User: What surface of the target, a polyketide cyclase/dehydrase, does this nanobody cover?

Target: MSSLHEVRHVSVSIARAPAEVYAFASNPENLPRWATGLAGTIANVGGAWIADSPAGRVTVRFVERNTLGVLDHEIVLASGATIHTPMRVVPNGSGSEVTLTLFRLEGVSDERFSEDARWVEKDLNALKRLLER

Starting nanobody: QVQLVESGGGMVQPGGSLRLSCAASGFTINDYDMSWVRRAPGKGPEWVSTIIGNSDSTYYADSVKGRFTISRDNAKNTLYLQMNSLKPEDTALYYCARVDGTNNIFLAASHWGQGTQVTVSS

This is the structural model for those sequences.
């Protein structure tokens, strides 16, 4: 129950002020523009953010918008399982550092964990490119 | 190395049945959650069904529940979708997908097949 999971922090440096990065990344409507794993749209349905994914129709819950750079979110799968993903925007000089913490859950192989990290890296780099236009 | 090849599509009349197959190579199908996803003309991807890796648990979109059955044959490394009581609304290109990114808000299918066309003509 209390065992520790292997962890990988995946980050990107973005040459934009933290407030600008946070405003963009905290807006659920922007997700399809940089989250390359989402094949469909995201929509607000009755107050909940709903997206279609290869794992089924999912609900995405962001932490309330804040001034601390916290972008934590949860994904509720069709199975009812919940995935919690810590994500932060912090200052890096005149720009920002965006970090996502990835935990290796029970039963996840080395290959699957590495693939998950590569997807996160791809998405964070897409976010960087969009914002640094 | 990883490949997914769908087959079994075709034209059927409303009320008919089809069984789709997805032959997998380069990985063990039972180790992953596997999904069927469809794309109707002019629409984005719509999730149809998932079977959980190393489990008998199955899940279905409301629009297909009771009509479609997902299954796998581990000996043949093959995923199936039995589609009964087909409706014109089921017309779409059907893909099987290996589900990755269980730790990622932006869940990804790392690999898709080319798809197999199902046409339900009225």
């Amino acid at each position: 129950m209390s065992s520790l999971h292997e962890v990988r922090h995946v980050s990107v440096s973005i040459a934009r002020a933290p407030a600008e990065v946070y405003a963009f990344a905290s807006n659920p409507e922007n997700l399809p523009r940089w989250a390359t794993g989402l094949a469909g749209t995201i929509a607000n349905v009755g107050g909940a953010w709903i997206a279609d994914s290869p794992a089924g129709r999912v609900t995405v819950r962001f932490v309330e918008r804040n001034t601390l750079g916290v972008l934590d979110h949860e994904i509720v799968l069709a199975s009812g399982a919940t995935i919690h993903t810590p994500m932060r925007v912090v200052p890096n000089g005149s720009g920002s550092e965006v970090t996502l913490t990835l935990f290796r859950l029970e039963g996840v192989s080395d290959e699957r964990f590495s693939e998950d990290a590569r997807w996160v890296e791809k998405d964070l780099n897409a976010l960087k490119r969009l914002l640094e236009r | 190395q990883v490949q997914l090849v769908e087959s079994g599509g075709g034209m059927v009349q409303p009320g008919g049945s089809l069984r789709l197959s997805c032959a997998a190579s380069g990985f063990t199908i039972n180790d992953y959650d596997m999904s069927w996803v469809r794309r109707a003309p002019g629409k984005g991807p719509e999730w149809v069904s998932t079977i959980i890796g190393n489990s008998d648990s199955t899940y279905y979109a409301d629009s297909v529940k009771g009509r479609f059955t997902i299954s796998r044959d581990n000996a043949k490394n093959t995923l199936y979708l039995q589609m009964n009581s087909l409706k014109p609304e089921d017309t779409a290109l059907y893909y099987c997908a290996r589900v990755d990114g269980t730790n990622n808000i932006f869940l990804a299918a790392s690999h898709w097949g080319q798809g197999t066309q199902v046409t339900v003509s009225s």

Model: It covers a largely hydrophobic patch including Trp34, Val60 and Ile75, the loop around Pro54, and a helix bearing Arg112, Glu115, Asp116 and Trp119. The nanobody's CDR3 loop supplies most of the contact. Both chains are numbered sequentially, without an antibody scheme. All structures and binding outcomes here are computed, not measured.

User: What happens with S35M, Y59N and N103M together?

Model: Binder Ser35 and Asn103 hydrogen-bond to the target backbone at Pro54 and Phe103, respectively, while binder Tyr59 rests against target Ser79. The candidate is predicted to bind more weakly than the start and is dropped. It has no reliable pose. Methionine probably cannot replace those hydrogen bonds, though no single mutation can be blamed.

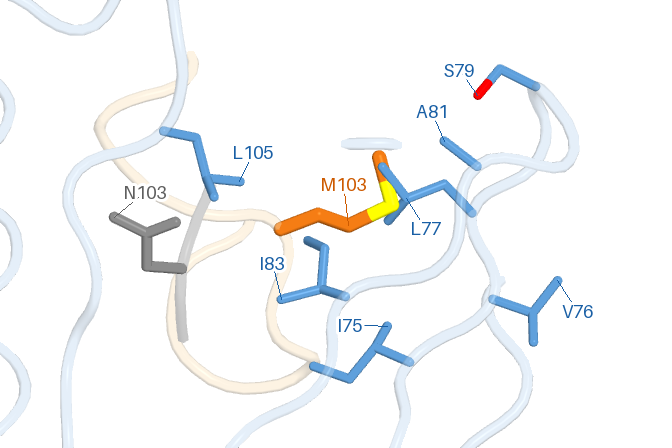
N103M is overlaid on the earlier pose, with the old side chain gray, the new one orange, and target residues including Ile83 and Leu105 blue. In every panel, a dashed line is a polar contact in that particular model; only those that persist from model to model count as bonds in the text.

User: What about Y32K?

Model: Tyr32, in CDR1, lies against target Arg112. Predicted binding is about the same, so the start remains the running best. Binder Lys32 forms a salt bridge to target Glu115, while binder Arg98 loses its own, and binder Asp33 pairs with target Arg112. The charges seem to exchange partners with little net benefit.

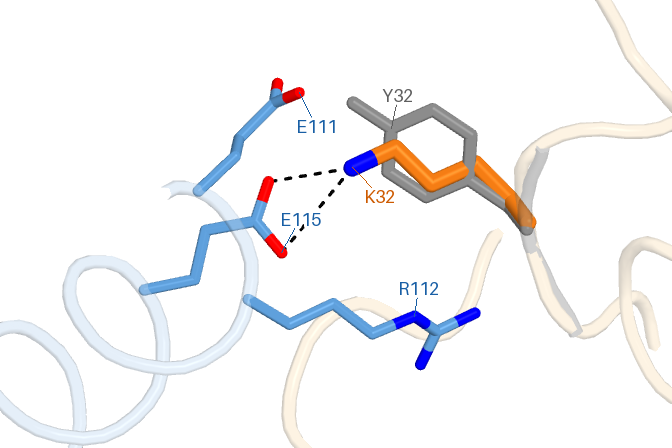
Y32K is shown near target Glu111, Arg112 and Glu115, with the old binder laid onto the new pose.

User: And G101S, N104S and S110G, all in CDR3?

Model: Gly101 bonds through its backbone to target Asp116. Asn104 only grazes target Ile83, Trp119 and Val120, and Ser110 grazes that same tryptophan. This candidate is predicted to bind more tightly and becomes the running best. Ser101 hydrogen-bonds to target Asp116 and contacts Trp119, Ser104 bonds to target His73 and Thr85, and Gly110 stays peripheral. Small hydroxyl groups may suit these polar partners, but the mutations' effects cannot be separated.

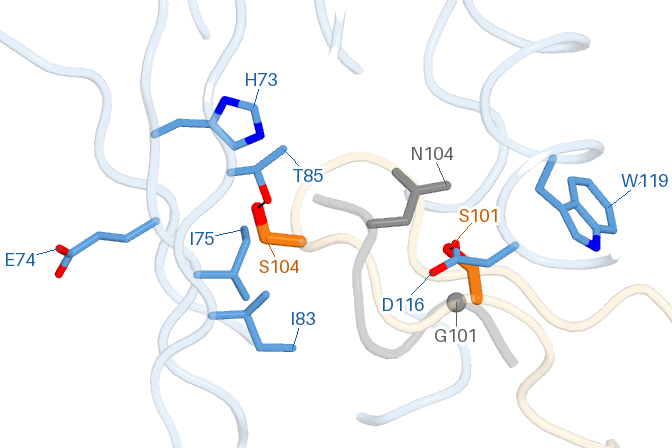
N104S and G101S appear with target His73, Thr85, Asp116 and Trp119.

User: What does N103Q do?

Model: Binder Asn103 now hydrogen-bonds to target Thr85 and touches Leu102. The candidate is predicted to bind about as tightly, so asparagine stays. The longer glutamine bonds to target Asp116 and the Phe103 backbone, but both it and binder Ser104 lack the earlier bonds to target Thr85. Gains and losses plausibly cancel.

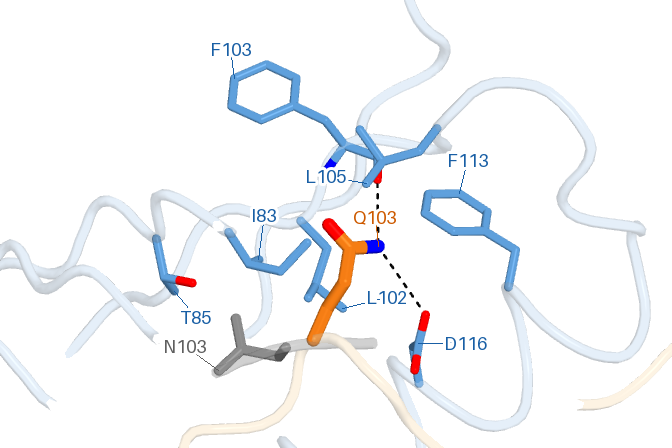
N103Q is drawn among target Thr85, Leu102, Phe103 and Asp116.

User: How does L107V fare?

Model: Leu107, in CDR3, sits against target Ser53 and Leu77. With valine, the nanobody is predicted to bind more tightly, and the mutation carries forward. Val107 keeps only the Ser53 contact. Binder Ile105 gains packing against target Leu100 and Asp123, and binder Asn103 regains the target's Phe103 backbone, although hydrogen bonds elsewhere, including those to target Thr85, disappear. The smaller side chain may let the loop settle more snugly.

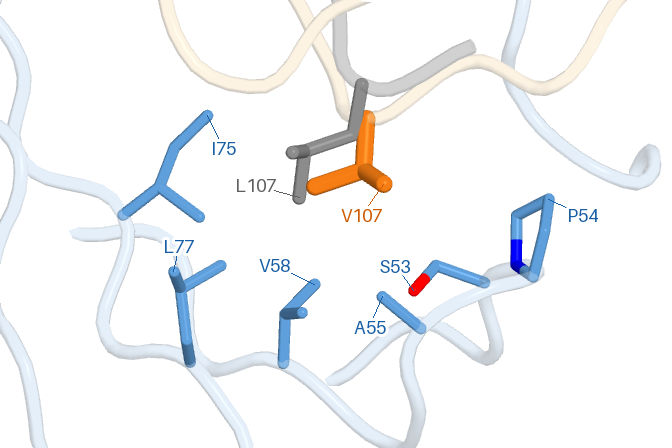
L107V is shown beside target Ser53, Pro54 and Leu77.

User: What if D31Y, S104Y and V107L are combined?

Model: The backbone of CDR1's Asp31 bonds to target Arg112, Ser104 lightly brushes target residues including His73 and Trp119, and Val107 meets target Ser53. The combination is predicted to bind far more weakly and is set aside. No dependable pose emerges. Restoring leucine undoes a favorable change, and tyrosine may be too bulky at 104, but their shares are unknown.

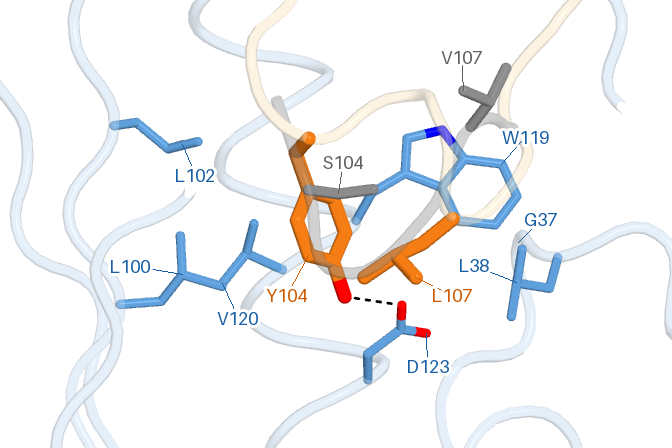
S104Y and V107L appear with target Leu38, Leu100, Trp119 and Val120.

User: What about A109L alone?

Model: Ala109, in CDR3, rests on target Pro54. The leucine candidate is predicted to bind much more weakly, so alanine stays. Leu109 still touches the proline, but binder Val99 loses target Ala55 and binder Phe106 loses target Ser53. The added bulk probably pries its neighbors away from this target loop.

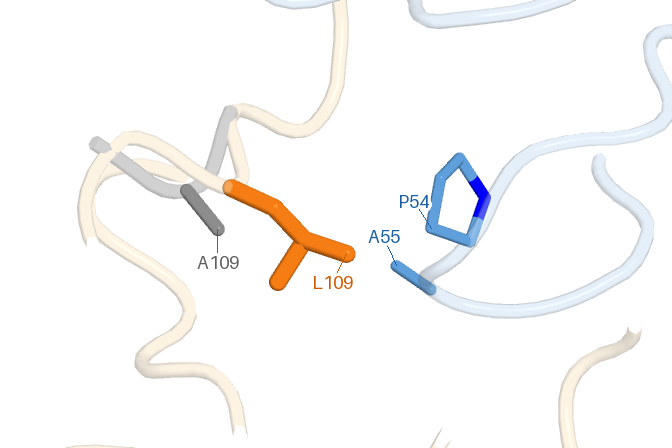
A109L is drawn next to target Pro54 and Ala55.

User: How do R98L, S101D and G110S turn out?

Model: Arg98 forms a salt bridge with target Glu115, Ser101 bonds to target Asp116, and Gly110 skims target Trp119. This candidate is predicted to bind far more weakly, leaving the running best unchanged. Its placement is uncertain. Removing a positive charge and adding a negative one beside an acidic helix is a plausible cause.

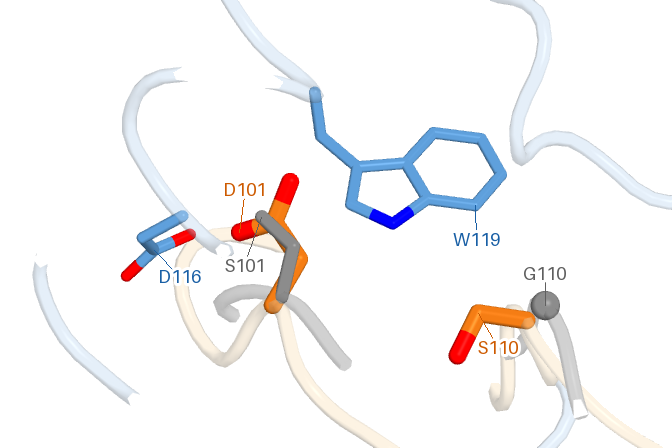
S101D and G110S are overlaid on the earlier pose near target Asp116 and Trp119.

User: And D31S, D100E and A109L?

Model: Asp31 has its backbone bond to target Arg112, Asp100 bonds to target Trp119 near the like-charged Glu115, and Ala109 contacts target Pro54. The nanobody is predicted to bind much more weakly, and none of these is kept. There is no trustworthy pose to inspect. A109L alone is very costly, so this says little about the other mutations.

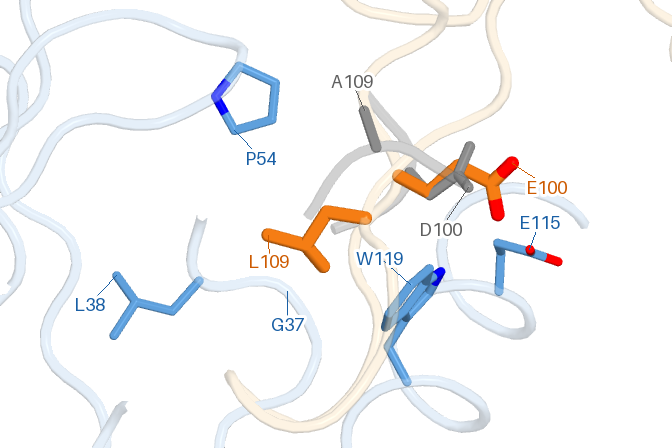
D100E and A109L are laid onto the earlier pose with target Pro54, Glu115 and Trp119.

User: What does N103Q do with Val107 in the binder?

Model: Here Asn103 touches target Ile83 and bonds to the Phe103 backbone. Predicted binding is essentially unchanged, and asparagine again stays. Glutamine preserves both contacts, reaches target Leu105 and bonds to Asp116. Either amide seems to fit, and the extra contacts bring no evident gain.

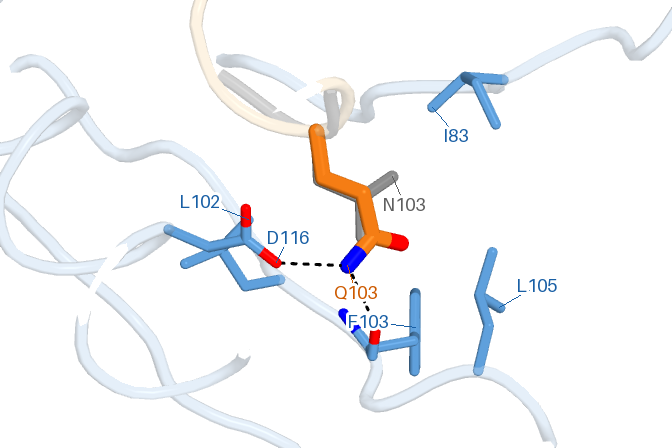
N103Q is shown with target Ile83, Phe103, Leu105 and Asp116.

User: What about A109F?

Model: It replaces the methyl group facing target Pro54 with an aromatic side chain. The candidate is predicted to bind far more weakly and is discarded. It cannot be placed reliably, but together with the leucine result it suggests there is little room here.

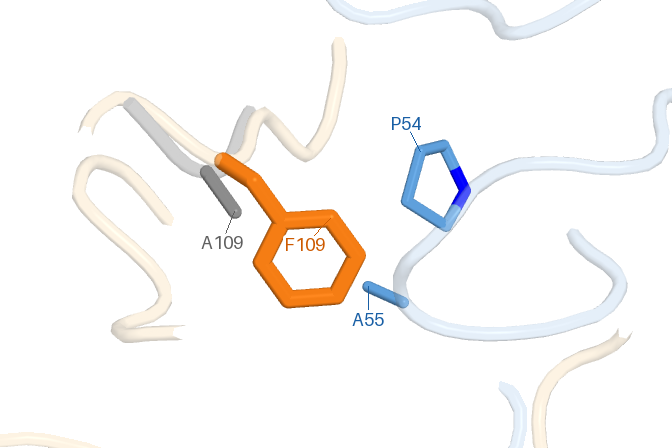
A109F appears beside target Pro54 and Ala55.

User: What happens with D33Y and D56G?

Model: Asp33, in CDR1, only brushes target Arg112, and Asp56, in CDR2, has no consistent target contact. This candidate is predicted to bind far more tightly and becomes the running best. Tyr33 lies against target Leu77, while binder Gly56 still has no steady partner. Binder Tyr32 gains contact with target Glu111, and binder Tyr59 bonds to the target's Ala55 backbone, although binder Asp31 now approaches the like-charged Glu111. Covering leucine with a ring may help, as may shedding negative charge, but neither mutation is tested alone.

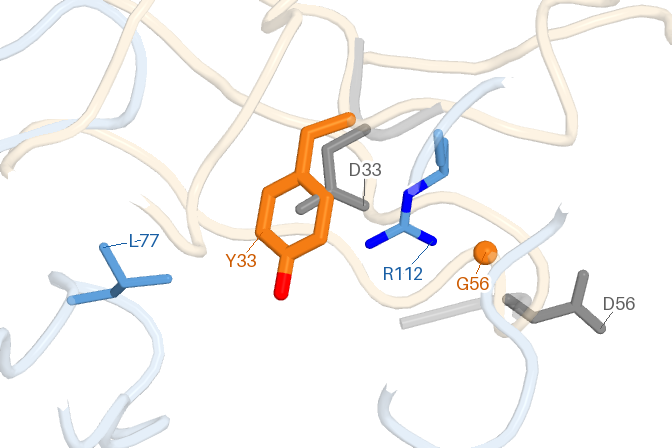
D33Y and D56G are shown with target Leu77 and Arg112.

User: How about Y32F with V99S?

Model: Tyr32 now hydrogen-bonds to target Glu111 and lies along Arg112 and Glu115, while Val99 grazes target Pro54 and Ala55. With this pair, the nanobody is predicted to bind much more weakly, so neither carries forward. No convincing pose results. Losing the tyrosine hydroxyl may matter, but lysine is tolerated there in the starting design, and V99S could instead unsettle CDR3.

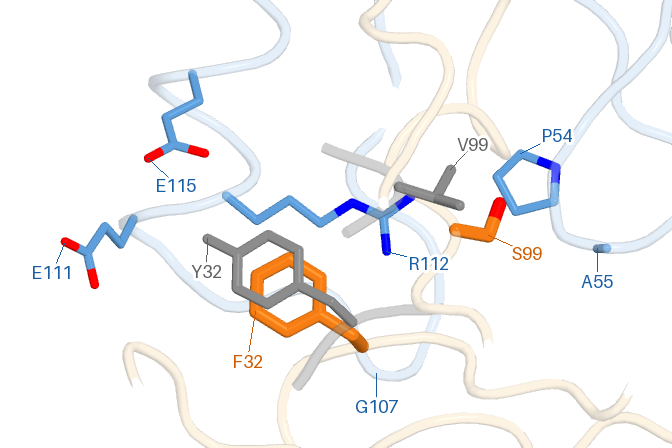
Y32F and V99S are drawn with target Pro54, Ala55, Glu111 and Glu115.

User: And Y32Q with D100Y?

Model: Tyr32 has those same helix contacts, and Asp100 both leans on and bonds to target Trp119, close to Glu115. The candidate is predicted to bind far more weakly, and the running best stands. Its pose is unresolved. Any relief of charge repulsion may be outweighed by disturbing the helix contacts at either position.

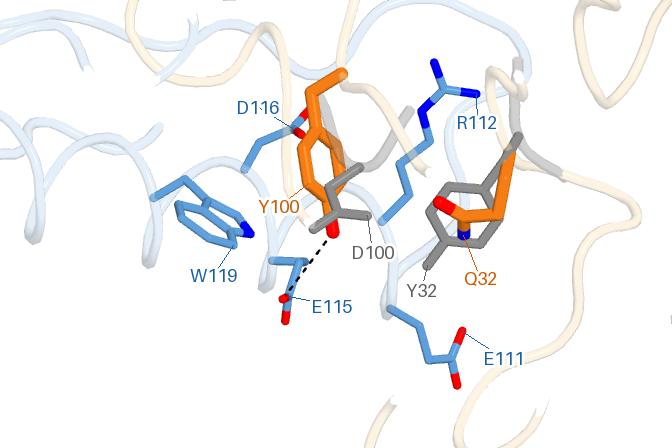
D100Y and Y32Q appear near target Glu111, Arg112, Glu115 and Trp119.

User: What do I105V and A109I do?

Model: Ile105 nestles among target Trp34, Ala35, Met87, Leu100 and Asp123, with a backbone bond to His73, and Ala109 meets target Pro54. This candidate is predicted to bind much more weakly and is not kept. Val105 retains the backbone bond but loses target Ala35, Met87 and Leu100. Ile109 keeps the proline contact and adds a backbone bond to target Gly37. An underfilled pocket and crowding at 109 could both contribute.

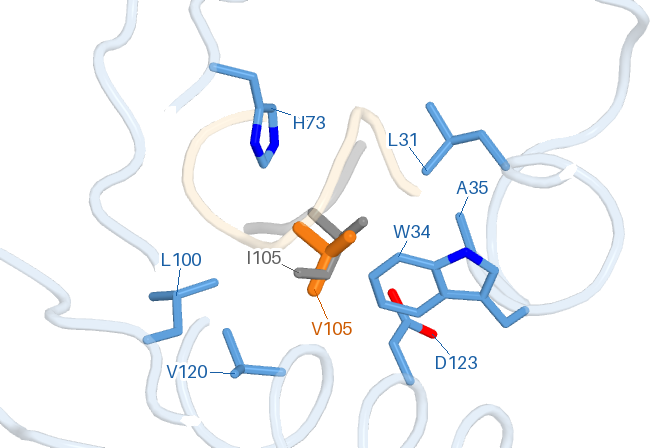
I105V is shown among target Trp34, Ala35, His73, Leu100 and Asp123.

User: Which design is best overall?

Model: The one carrying D33Y, D56G, G101S, N104S, L107V and S110G. It is predicted to bind far more tightly than the start, with a confidently modelled interface.

Final nanobody: QVQLVESGGGMVQPGGSLRLSCAASGFTINDYYMSWVRRAPGKGPEWVSTIIGNSGSTYYADSVKGRFTISRDNAKNTLYLQMNSLKPEDTALYYCARVDSTNSIFVAAGHWGQGTQVTVSS

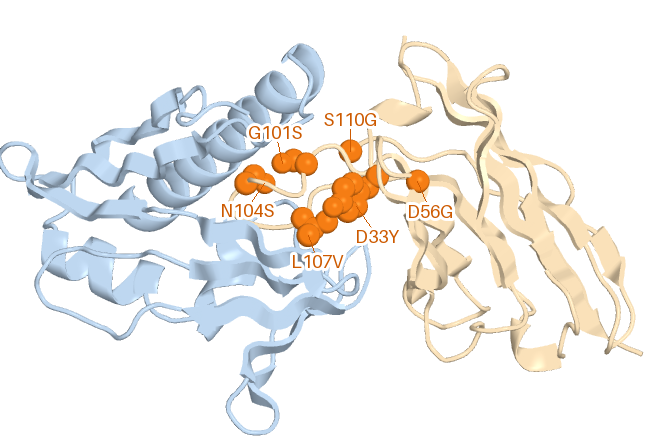
The final complex shows the target in pale blue and the binder in pale orange, with side chains that differ from the start as orange spheres.

User: What does this target want from a binder?

Model: The predictions favor a hydrophobic CDR3 core, with Ile105 against target Trp34, Met87 and Leu100, and Phe106 against target Leu38, Val58, Val60 and Ile75. Beside the target's Pro54 loop they favor compact side chains, valine at binder position 107 and alanine at 109, both supported by single mutations.

Evidence from combined mutations favors binder serines at 101 and 104, and Tyr33 over target Leu77. Along the helix, the favored design pairs binder Arg98 with target Glu111 and Glu115, while binder Tyr32, Asp100 and Ser101 supply hydrogen bonds. Either amide suits binder position 103.

The clearest thing to avoid is bulk at binder position 109. More tentatively, the predictions disfavor a large ring at 104, a shorter side chain at 105, and added negative charge facing the acidic helix.